# Minibinder variants against an HTH arsR-type domain-containing protein

The target is an HTH arsR-type domain-containing protein from the Terrabacteria group.

Target sequence: MAAIFKVLGEPARLQVLSLIAAQPAKEACVCQLTEPLGLSQPTVSHHLKVLYEAGLLQKERRGTWIFYRLVPERIEALRNALALPTQTH

Starting binder sequence: SSKNEDLNFVEKIRAAAIAFQDKEMERRANETLEKIRNSDSELVQQRLLKRVFDAFLGNGKKVTARKKARQ

Backbone model:
């Protein structure tokens, strides 16, 4: 099974990705995501960490807050990987 | 990706749409499942999968706006 299907095999992680994509700057902190998802901060943080480690998000520390932002190039690579199992060379 | 992997991913998109209470996206996911099941063409399956994923990513804006209106 492709690693991307494992990362996105959780509906909550798909929801996180979609919510971040909806933001004006395509970024969000944990606090902005808990209410729309109906999930605790530790749970949302876990999903963000998984997405960050998969390369779909980048993070920036702004004072005491961490903001996660979509990596557009990696989202496009995700779309291509969804279509074919042969993305390796 | 295999047909089974494609179907499983669209089912996850459907579950996410249900969690968002987005019946239009849920209907679209169901249509995509049916079309992929009935297709033997990898190219058609690829296009269907990418299309439904793109639509799902766009739905986050609608969900966010609905939540803000309630508050």
């Amino acid at each position: 099974m492709a690693a991307i299907f494992k990362v996105l095999g959780e509906p909550a992680r798909l929801q996180v990705l979609s919510l971040i994509a909806a933001q004006p700057a395509k970024e969000a902190c944990v606090c902005q995501l808990t209410e729309p998802l109906g999930l605790s901060q530790p749970t949302v943080s876990h999903h963000l960490k998984v997405l960050y480690e998969a390369g779909l998000l980048q993070k920036e520390r702004r004072g005491t807050w961490i903001f996660y932002r979509l990596v557009p190039e990696r989202i496009e690579a995700l779309r291509n990987a969804l279509a074919l199992p042969t993305q390796t060379h | 990706s295999s047909k089974n992997e494609d179907l499983n991913f669209v089912e996850k998109i459907r579950a996410a749409a249900i969690a968002f209470q987005d019946k239009e996206m849920e209907r679209r996911a169901n249509e995509t499942l049916e079309k992929i099941r009935n297709s033997d063409s990898e190219l058609v399956q690829q296009r269907l999968l990418k299309r439904v994923f793109d639509a799902f990513l766009g739905n986050g804006k609608k969900v966010t706006a609905r939540k803000k209106a309630r508050q």

All structures and outcomes described here are computed predictions, and none has been measured in an experiment.

## The surface around target Leu19

The first mutant carries T64L, in binder helix 3, and is predicted to bind much more tightly than the starting design. Thr64 only grazes target Leu19 and Gln23, whereas Leu64 rests against target Leu19 and Pro36. The binder also shifts, bringing its Ala16 onto target Leu14. A longer, nonpolar side chain probably covers this hydrophobic patch better than the small, polar threonine. This mutant becomes the current lead.

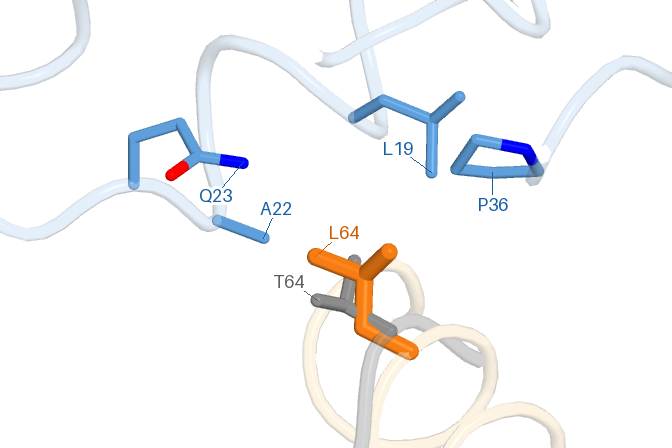
T64L with target Leu19, Ala22, Gln23 and Pro36, showing the old side chain in gray, the new one in orange and the target residues in blue. Dashes in these pictures mark polar contacts in a single prediction; the discussion ignores those that don't recur across predictions.

Combining F20Q in helix 1 with Q46Y in helix 3 is predicted to diminish binding sharply, and the lead stays as it is. Binder Phe20 lies against target Gln15 and Leu19, but Gln20 keeps only Gln15. Tyr46 still touches target Ala83 while losing the packing and backbone hydrogen bond that Gln46 makes with target Leu84. Binder Ser1 and Phe9 also lose contact with target Phe5. Either mutation could be responsible.

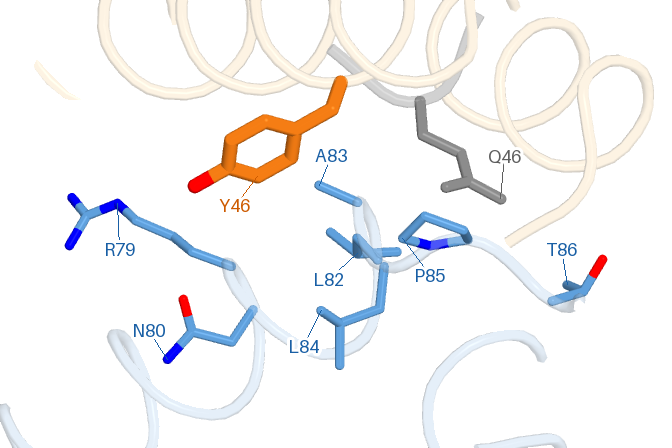
Q46Y beside target Leu82, Ala83, Leu84 and Pro85.

## The contact faces of binder helices 1 and 3

With F9W, K12I, Q46Y and K61F, predicted binding is far weaker than for the current lead. No reliable bound structure emerges, so only the original contacts can be described. In the lead, binder Phe9 sits among target Phe5, Leu8, Leu14 and Leu82, while binder Lys12 and Lys61 touch target Gly9 and Ala22, respectively. Tryptophan may fit poorly in the phenylalanine's place, but its effect cannot be separated from the other three.

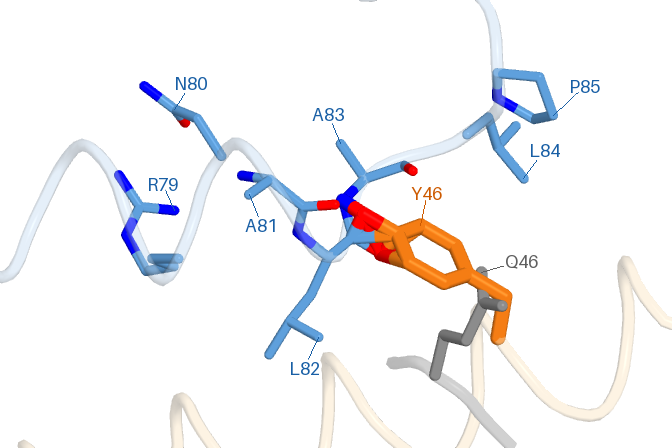
Q46Y with the target segment from Arg79 to Pro85.

The mutant bearing F9I, K12R, I13K and L64Y comes out far behind in the prediction, and its position on the target is uncertain. It alters two hydrophobic contacts at once, those of binder Phe9 and Leu64. It also puts a charge at binder position 13, where isoleucine lightly brushes target Leu14. Poorer nonpolar packing is a plausible cause, and the lead is retained.

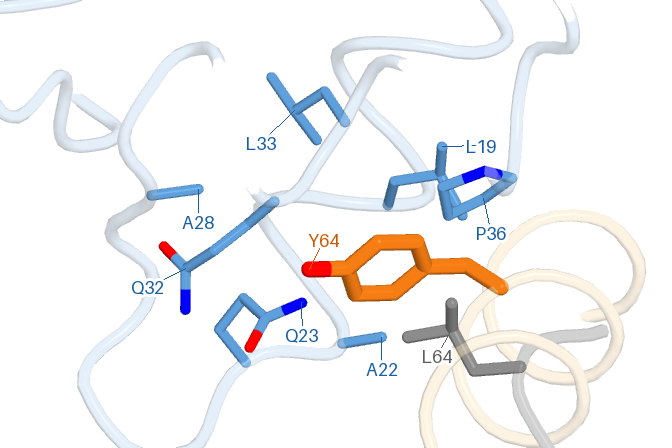
L64Y, laid onto the earlier design's pose, near target Leu19, Ala22, Gln23 and Pro36.

Together, F20I, L49F, K50T and F56L are predicted to impair binding severely, leaving no dependable model of the complex. In the lead, binder Phe56 lies against target Leu14 and Ser18, Leu49 against target Leu82, and Lys50 against target Arg79. Removing the aromatic rings at binder positions 20 and 56 may leave gaps along the target helix, while a new ring at 49 may crowd its neighbors. None of these mutations is kept.

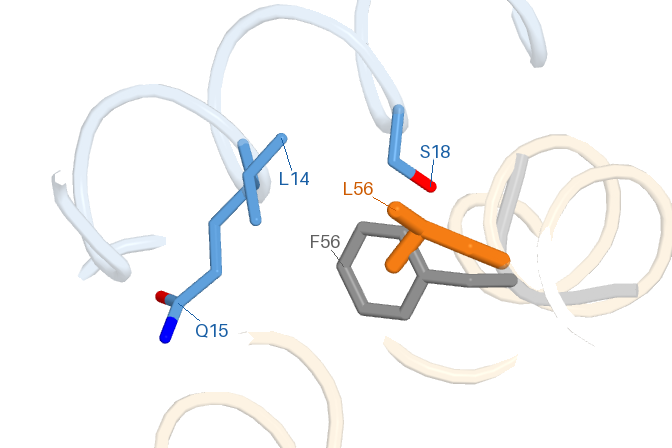
F56L facing target Leu14, Gln15 and Ser18.

## Along binder helix 3

The pair K50A and K67L is predicted to boost binding. Lys50 lies against target Arg79, whereas Ala50 meets target Leu82 and Ala83. Near the end of the same binder helix, Leu67 keeps the contact that Lys67 has with target Pro36. Removing a positive charge beside an arginine and giving the proline a nonpolar partner could each help, although neither is tested alone. Binder Gln46 loses its hydrogen bond to the backbone of target Leu84, yet this mutant becomes the current lead, carrying K50A, T64L and K67L.

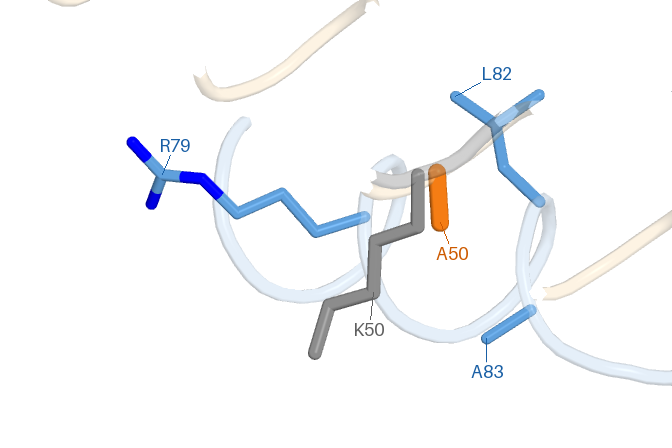
K50A next to target Arg79, Leu82 and Ala83.

Adding D6F and Q46R leaves predicted binding essentially unchanged. Asp6, in binder helix 1, has no consistent partner, while Phe6 reaches target Phe5. Arg46 extends the packing of Gln46 and forms hydrogen bonds to the backbone of target Ala81, Leu82 and Leu84. Losses elsewhere may offset these gains, since binder Ser1 leaves target Phe5 and binder Phe53 leaves target Arg79. The lead is unchanged.

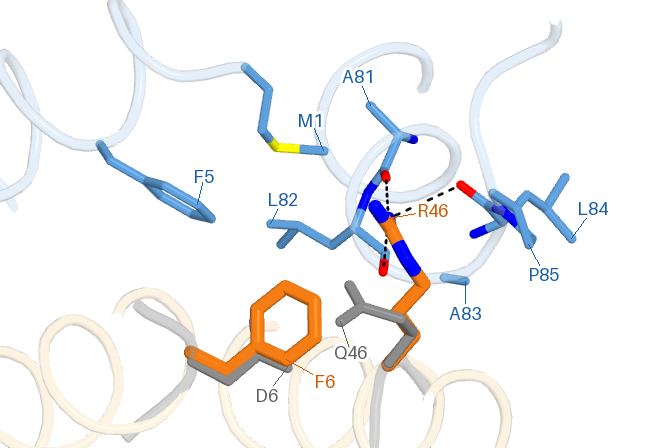
Q46R and D6F with target Met1, Phe5 and the stretch from Ala81 to Pro85.

A mutant with E42N and G60V is predicted to bind far more weakly, and it cannot be placed on the target with confidence. In the lead, binder Glu42 touches target Pro85, and the backbone of binder Gly60 forms a hydrogen bond with target Ser18. Glycine permits a close approach that a branched valine would probably obstruct, though E42N may also contribute. Both mutations are dropped.

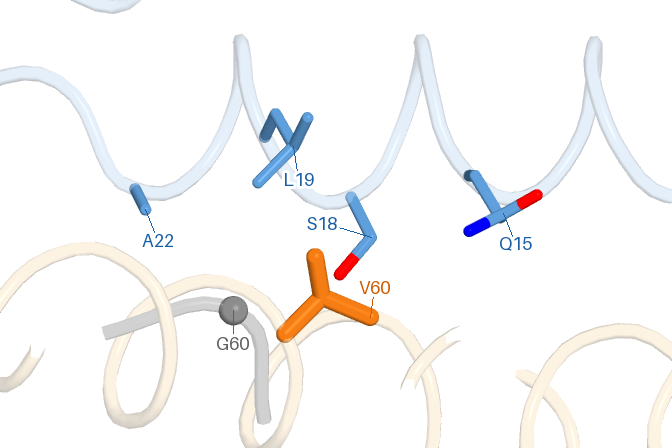
G60V, superimposed on the earlier design's pose, with target Gln15, Ser18, Leu19 and Ala22.

Predicted binding is much weaker with A15L, L43F, L57F and L67V, and no clear bound arrangement results. In the lead, these four binder positions touch target Pro11, Pro85, Leu17 and Pro36, respectively. Every replacement is hydrophobic and three are larger, which suggests a problem of shape or space, but the contacts do not reveal where. The lead stands.

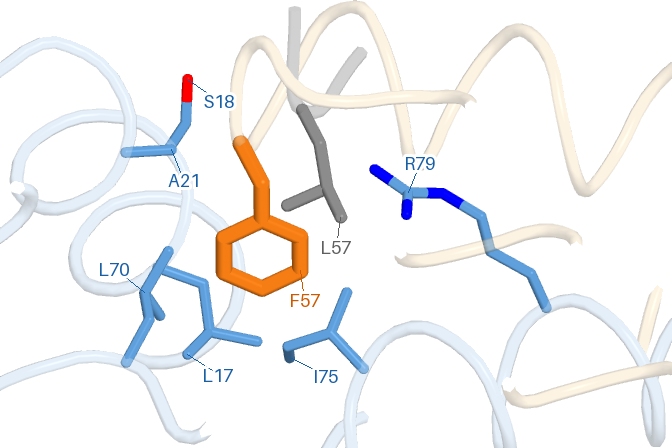
L57F, laid onto the earlier design's pose, among target Leu17, Ser18, Ala21, Leu70 and Ile75.

## The target's Pro11 helix and the segment around Leu82

The A19N and A50Y mutant comes out about level with the current lead in the prediction and is not adopted. Binder Ala19 hardly reaches target Gln15, whereas Asn19 packs against it and forms a hydrogen bond. Tyr50 keeps target Ala83 but exchanges target Leu82 for Arg79. The new hydrogen bond may do little more than replace bonds to water, or the two mutations may offset each other.

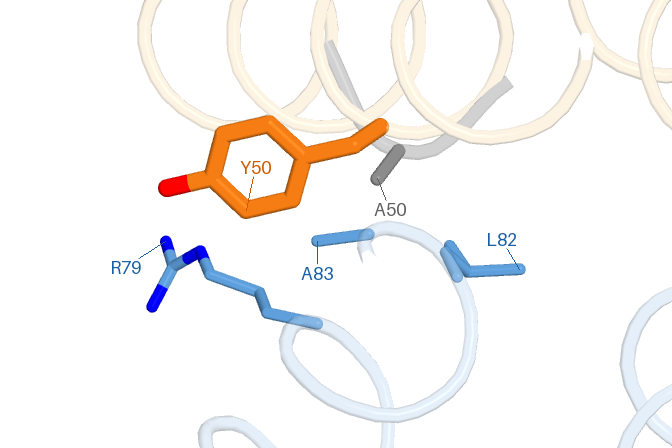
A50Y beside target Arg79, Leu82 and Ala83.

S1T and K12I, at the binder's N-terminus and in helix 1, are together predicted to diminish binding. Thr1 does not hold the contact that Ser1 makes with target Phe5. Ile12 keeps the lysine's contacts with target Gly9 and Pro11 and adds target Leu14, but binder Ala16 loses that same leucine. The branched side chain may therefore be displacing existing packing. Neither mutation is isolated, and neither is kept.

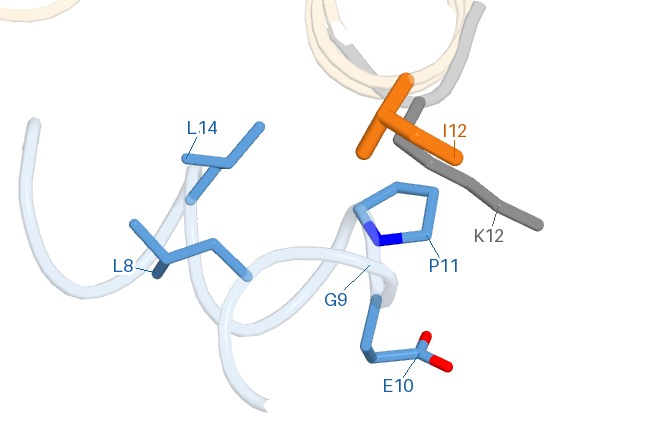
K12I with target Leu8, Gly9, Glu10, Pro11 and Leu14.

On its own, Q46R makes no appreciable difference to predicted binding, so the lead remains. Arg46 again forms hydrogen bonds to the backbone of target Ala81, Leu82 and Leu84, a natural role for arginine where a helix ends and exposes its carbonyl groups. Binder Ser1 and Phe53 again lose target Phe5 and Arg79, respectively, so those losses do not require D6F. Extra hydrogen bonds need not yield a net gain.

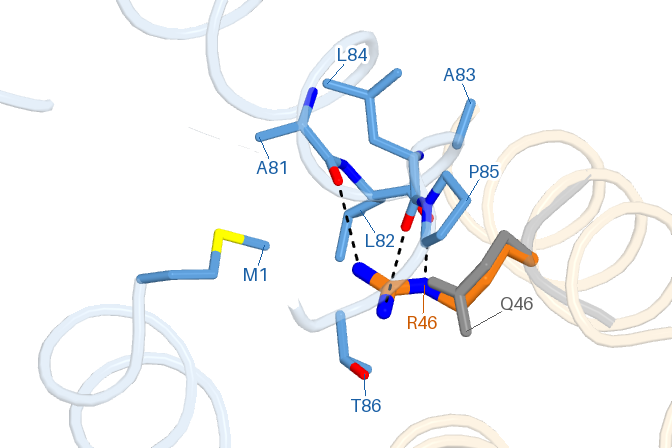
Q46R with target Met1 and the segment from Ala81 to Thr86.

The set A16N, A19S, D54W and L57Y is predicted to impair binding greatly and gives no trustworthy complex. In the lead, binder Ala16 fits against target Pro11 and Leu14, Asp54 forms a salt bridge with target Arg79, and Leu57 touches target Leu17. A larger polar residue at binder position 16 or the loss of the charge pair could account for the result, but no single mutation can be blamed. The lead is unaffected.

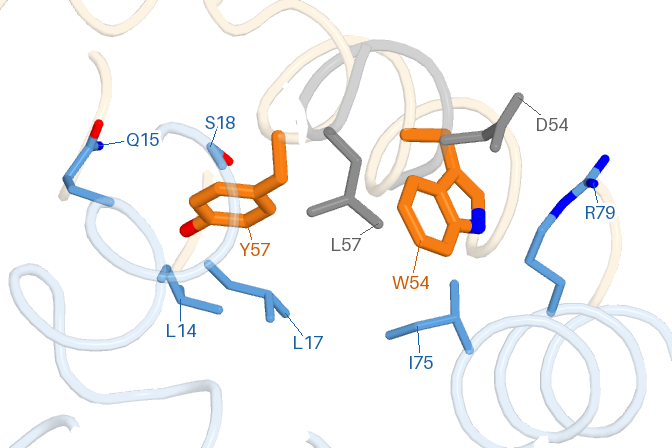
L57Y and D54W near target Leu17, Ser18, Ile75 and Arg79.

With F9I, K12V, L57V and L64T, the binder falls far behind the lead in the prediction, and its placement is unresolved. Each mutation substitutes a shorter, beta-branched residue, which offers less reach and generally suits a helix less well. L64T also undoes the favorable leucine at target Leu19 and Pro36, so it probably explains part of the decline. The mutant is set aside.

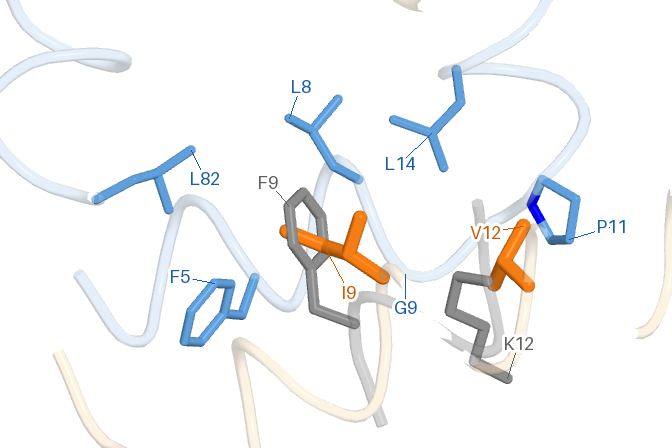
K12V and F9I, overlaid on the earlier design's pose, with target Phe5, Leu8, Gly9, Pro11, Leu14 and Leu82.

The single mutation A15I, in binder helix 1, is predicted to be roughly neutral. Ile15 touches target Pro11 just as Ala15 does, and the neighboring binder Ala16 loses target Leu14. The extra bulk finds no new partner, which may be why it brings no benefit. The lead keeps Ala15.

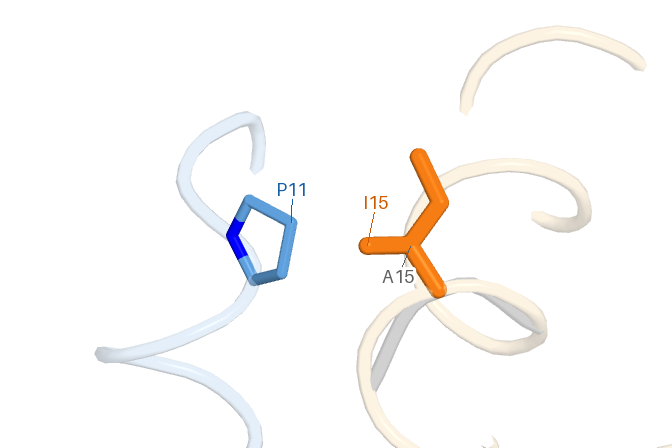
A15I against target Pro11.

## The middle of binder helix 3 and its neighbors

Combining I13M, Q46I, A50L and L57F makes predicted binding far weaker, with no well-defined complex, and the lead is kept. In the lead, binder Gln46 and Ala50 line the target stretch from Leu82 to Leu84, and Leu57 meets target Leu17. Bulk at binder position 50 is not an obvious explanation, since tyrosine is tolerated there alongside A19N. Both mutants containing L57F fare poorly, but each has three other mutations, so the cause remains open.

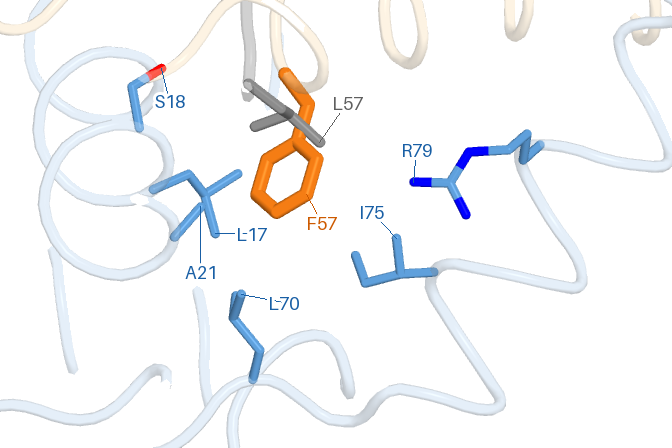
L57F with target Leu17, Ser18, Ala21, Leu70, Ile75 and Arg79.

The mutant carrying D6F, Q46R, L57Y and N59V is predicted to bind more tightly and becomes the current lead. Phe6 meets target Phe5, and Arg46 bonds to the target backbone as before. Where Leu57 touches target Leu17, Tyr57 lies against target Ala21 and Ile75 and makes a backbone hydrogen bond to target Ser18. Val59, like Asn59, only skims that serine. Binder Leu49, Val63 and Leu64 gain contacts with target Phe5, Leu19 and Ala22, respectively, while binder Ser1 loses target Phe5.

Because D6F and Q46R together are neutral in the same background, the gain appears to require L57Y, N59V or both. The new contacts point toward Tyr57, although it is never tested alone and also occurs in the poorly ranked mutant with A16N, A19S and D54W.

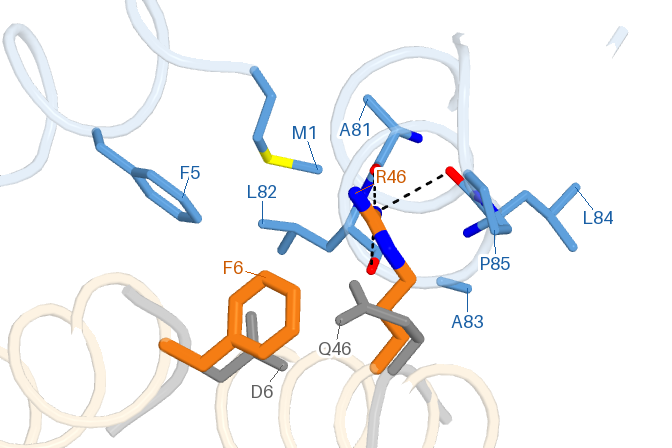
Q46R and D6F beside target Met1, Phe5, Ala81, Leu82, Ala83, Leu84 and Pro85.

Introducing L49F into this lead is predicted to impair binding. Leu49 touches target Phe5 and Leu82, whereas Phe49 keeps Leu82 and trades Phe5 for target Leu8. Binder Phe6 then loses target Phe5, and binder Phe9 and Phe53 both lose target Leu14. The larger, rigid ring seems to disturb a hydrophobic cluster that accommodates leucine well, and Leu49 is retained.

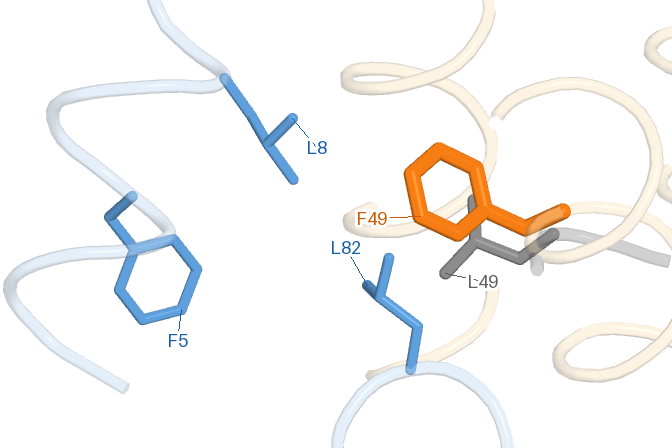
L49F among target Phe5, Leu8 and Leu82.

## The whole interface

The best design carries D6F, Q46R, K50A, L57Y, N59V, T64L and K67L. It is predicted to bind far more tightly than the starting design, and its interface is modelled with confidence.

Final binder sequence: SSKNEFLNFVEKIRAAAIAFQDKEMERRANETLEKIRNSDSELVQRRLLARVFDAFYGVGKKVLARLKARQ

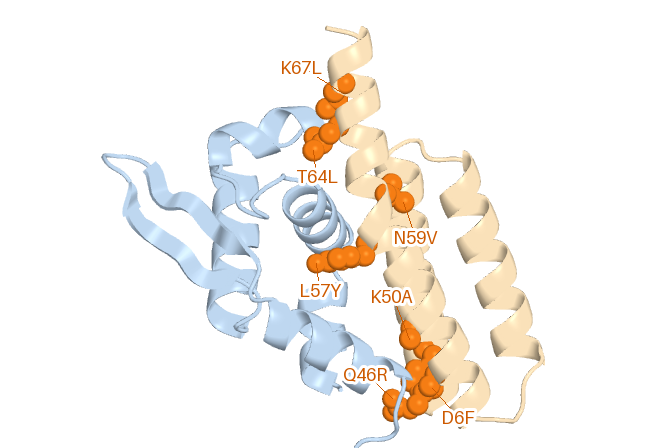
The whole final complex, with the target in pale blue, the binder in pale orange and the side chains that differ from the start as orange spheres.

The predictions favor a largely hydrophobic face built from binder helices 1 and 3. At its center, binder Phe9, Leu49, Phe53 and Phe56 cover target Phe5, Leu8, Leu14, Leu78 and Leu82, with leucine preferred over phenylalanine at position 49. Binder Phe20, Val63, Leu64 and Leu67 extend this face over target Leu19 and Pro36, and leucine in place of threonine at 64 is the clearest single gain. Alanine at 50, leucine at 67 and tyrosine at 57 are favored as parts of combinations.

The best design also keeps small residues where the chains approach closely, with binder Ala16 at target Pro11 and binder Gly60 at target Ser18, and it preserves the salt bridge from binder Asp54 to target Arg79. Mutants that add hydrogen bonds at binder positions 19 or 46, or bulk at 15, show little predicted change. The predictions argue against crowding the central cluster and, on the less direct evidence of combined mutations, against replacing the binder's phenylalanines at 9, 20 and 56, enlarging Ala16 or Gly60, or removing the charge at 54.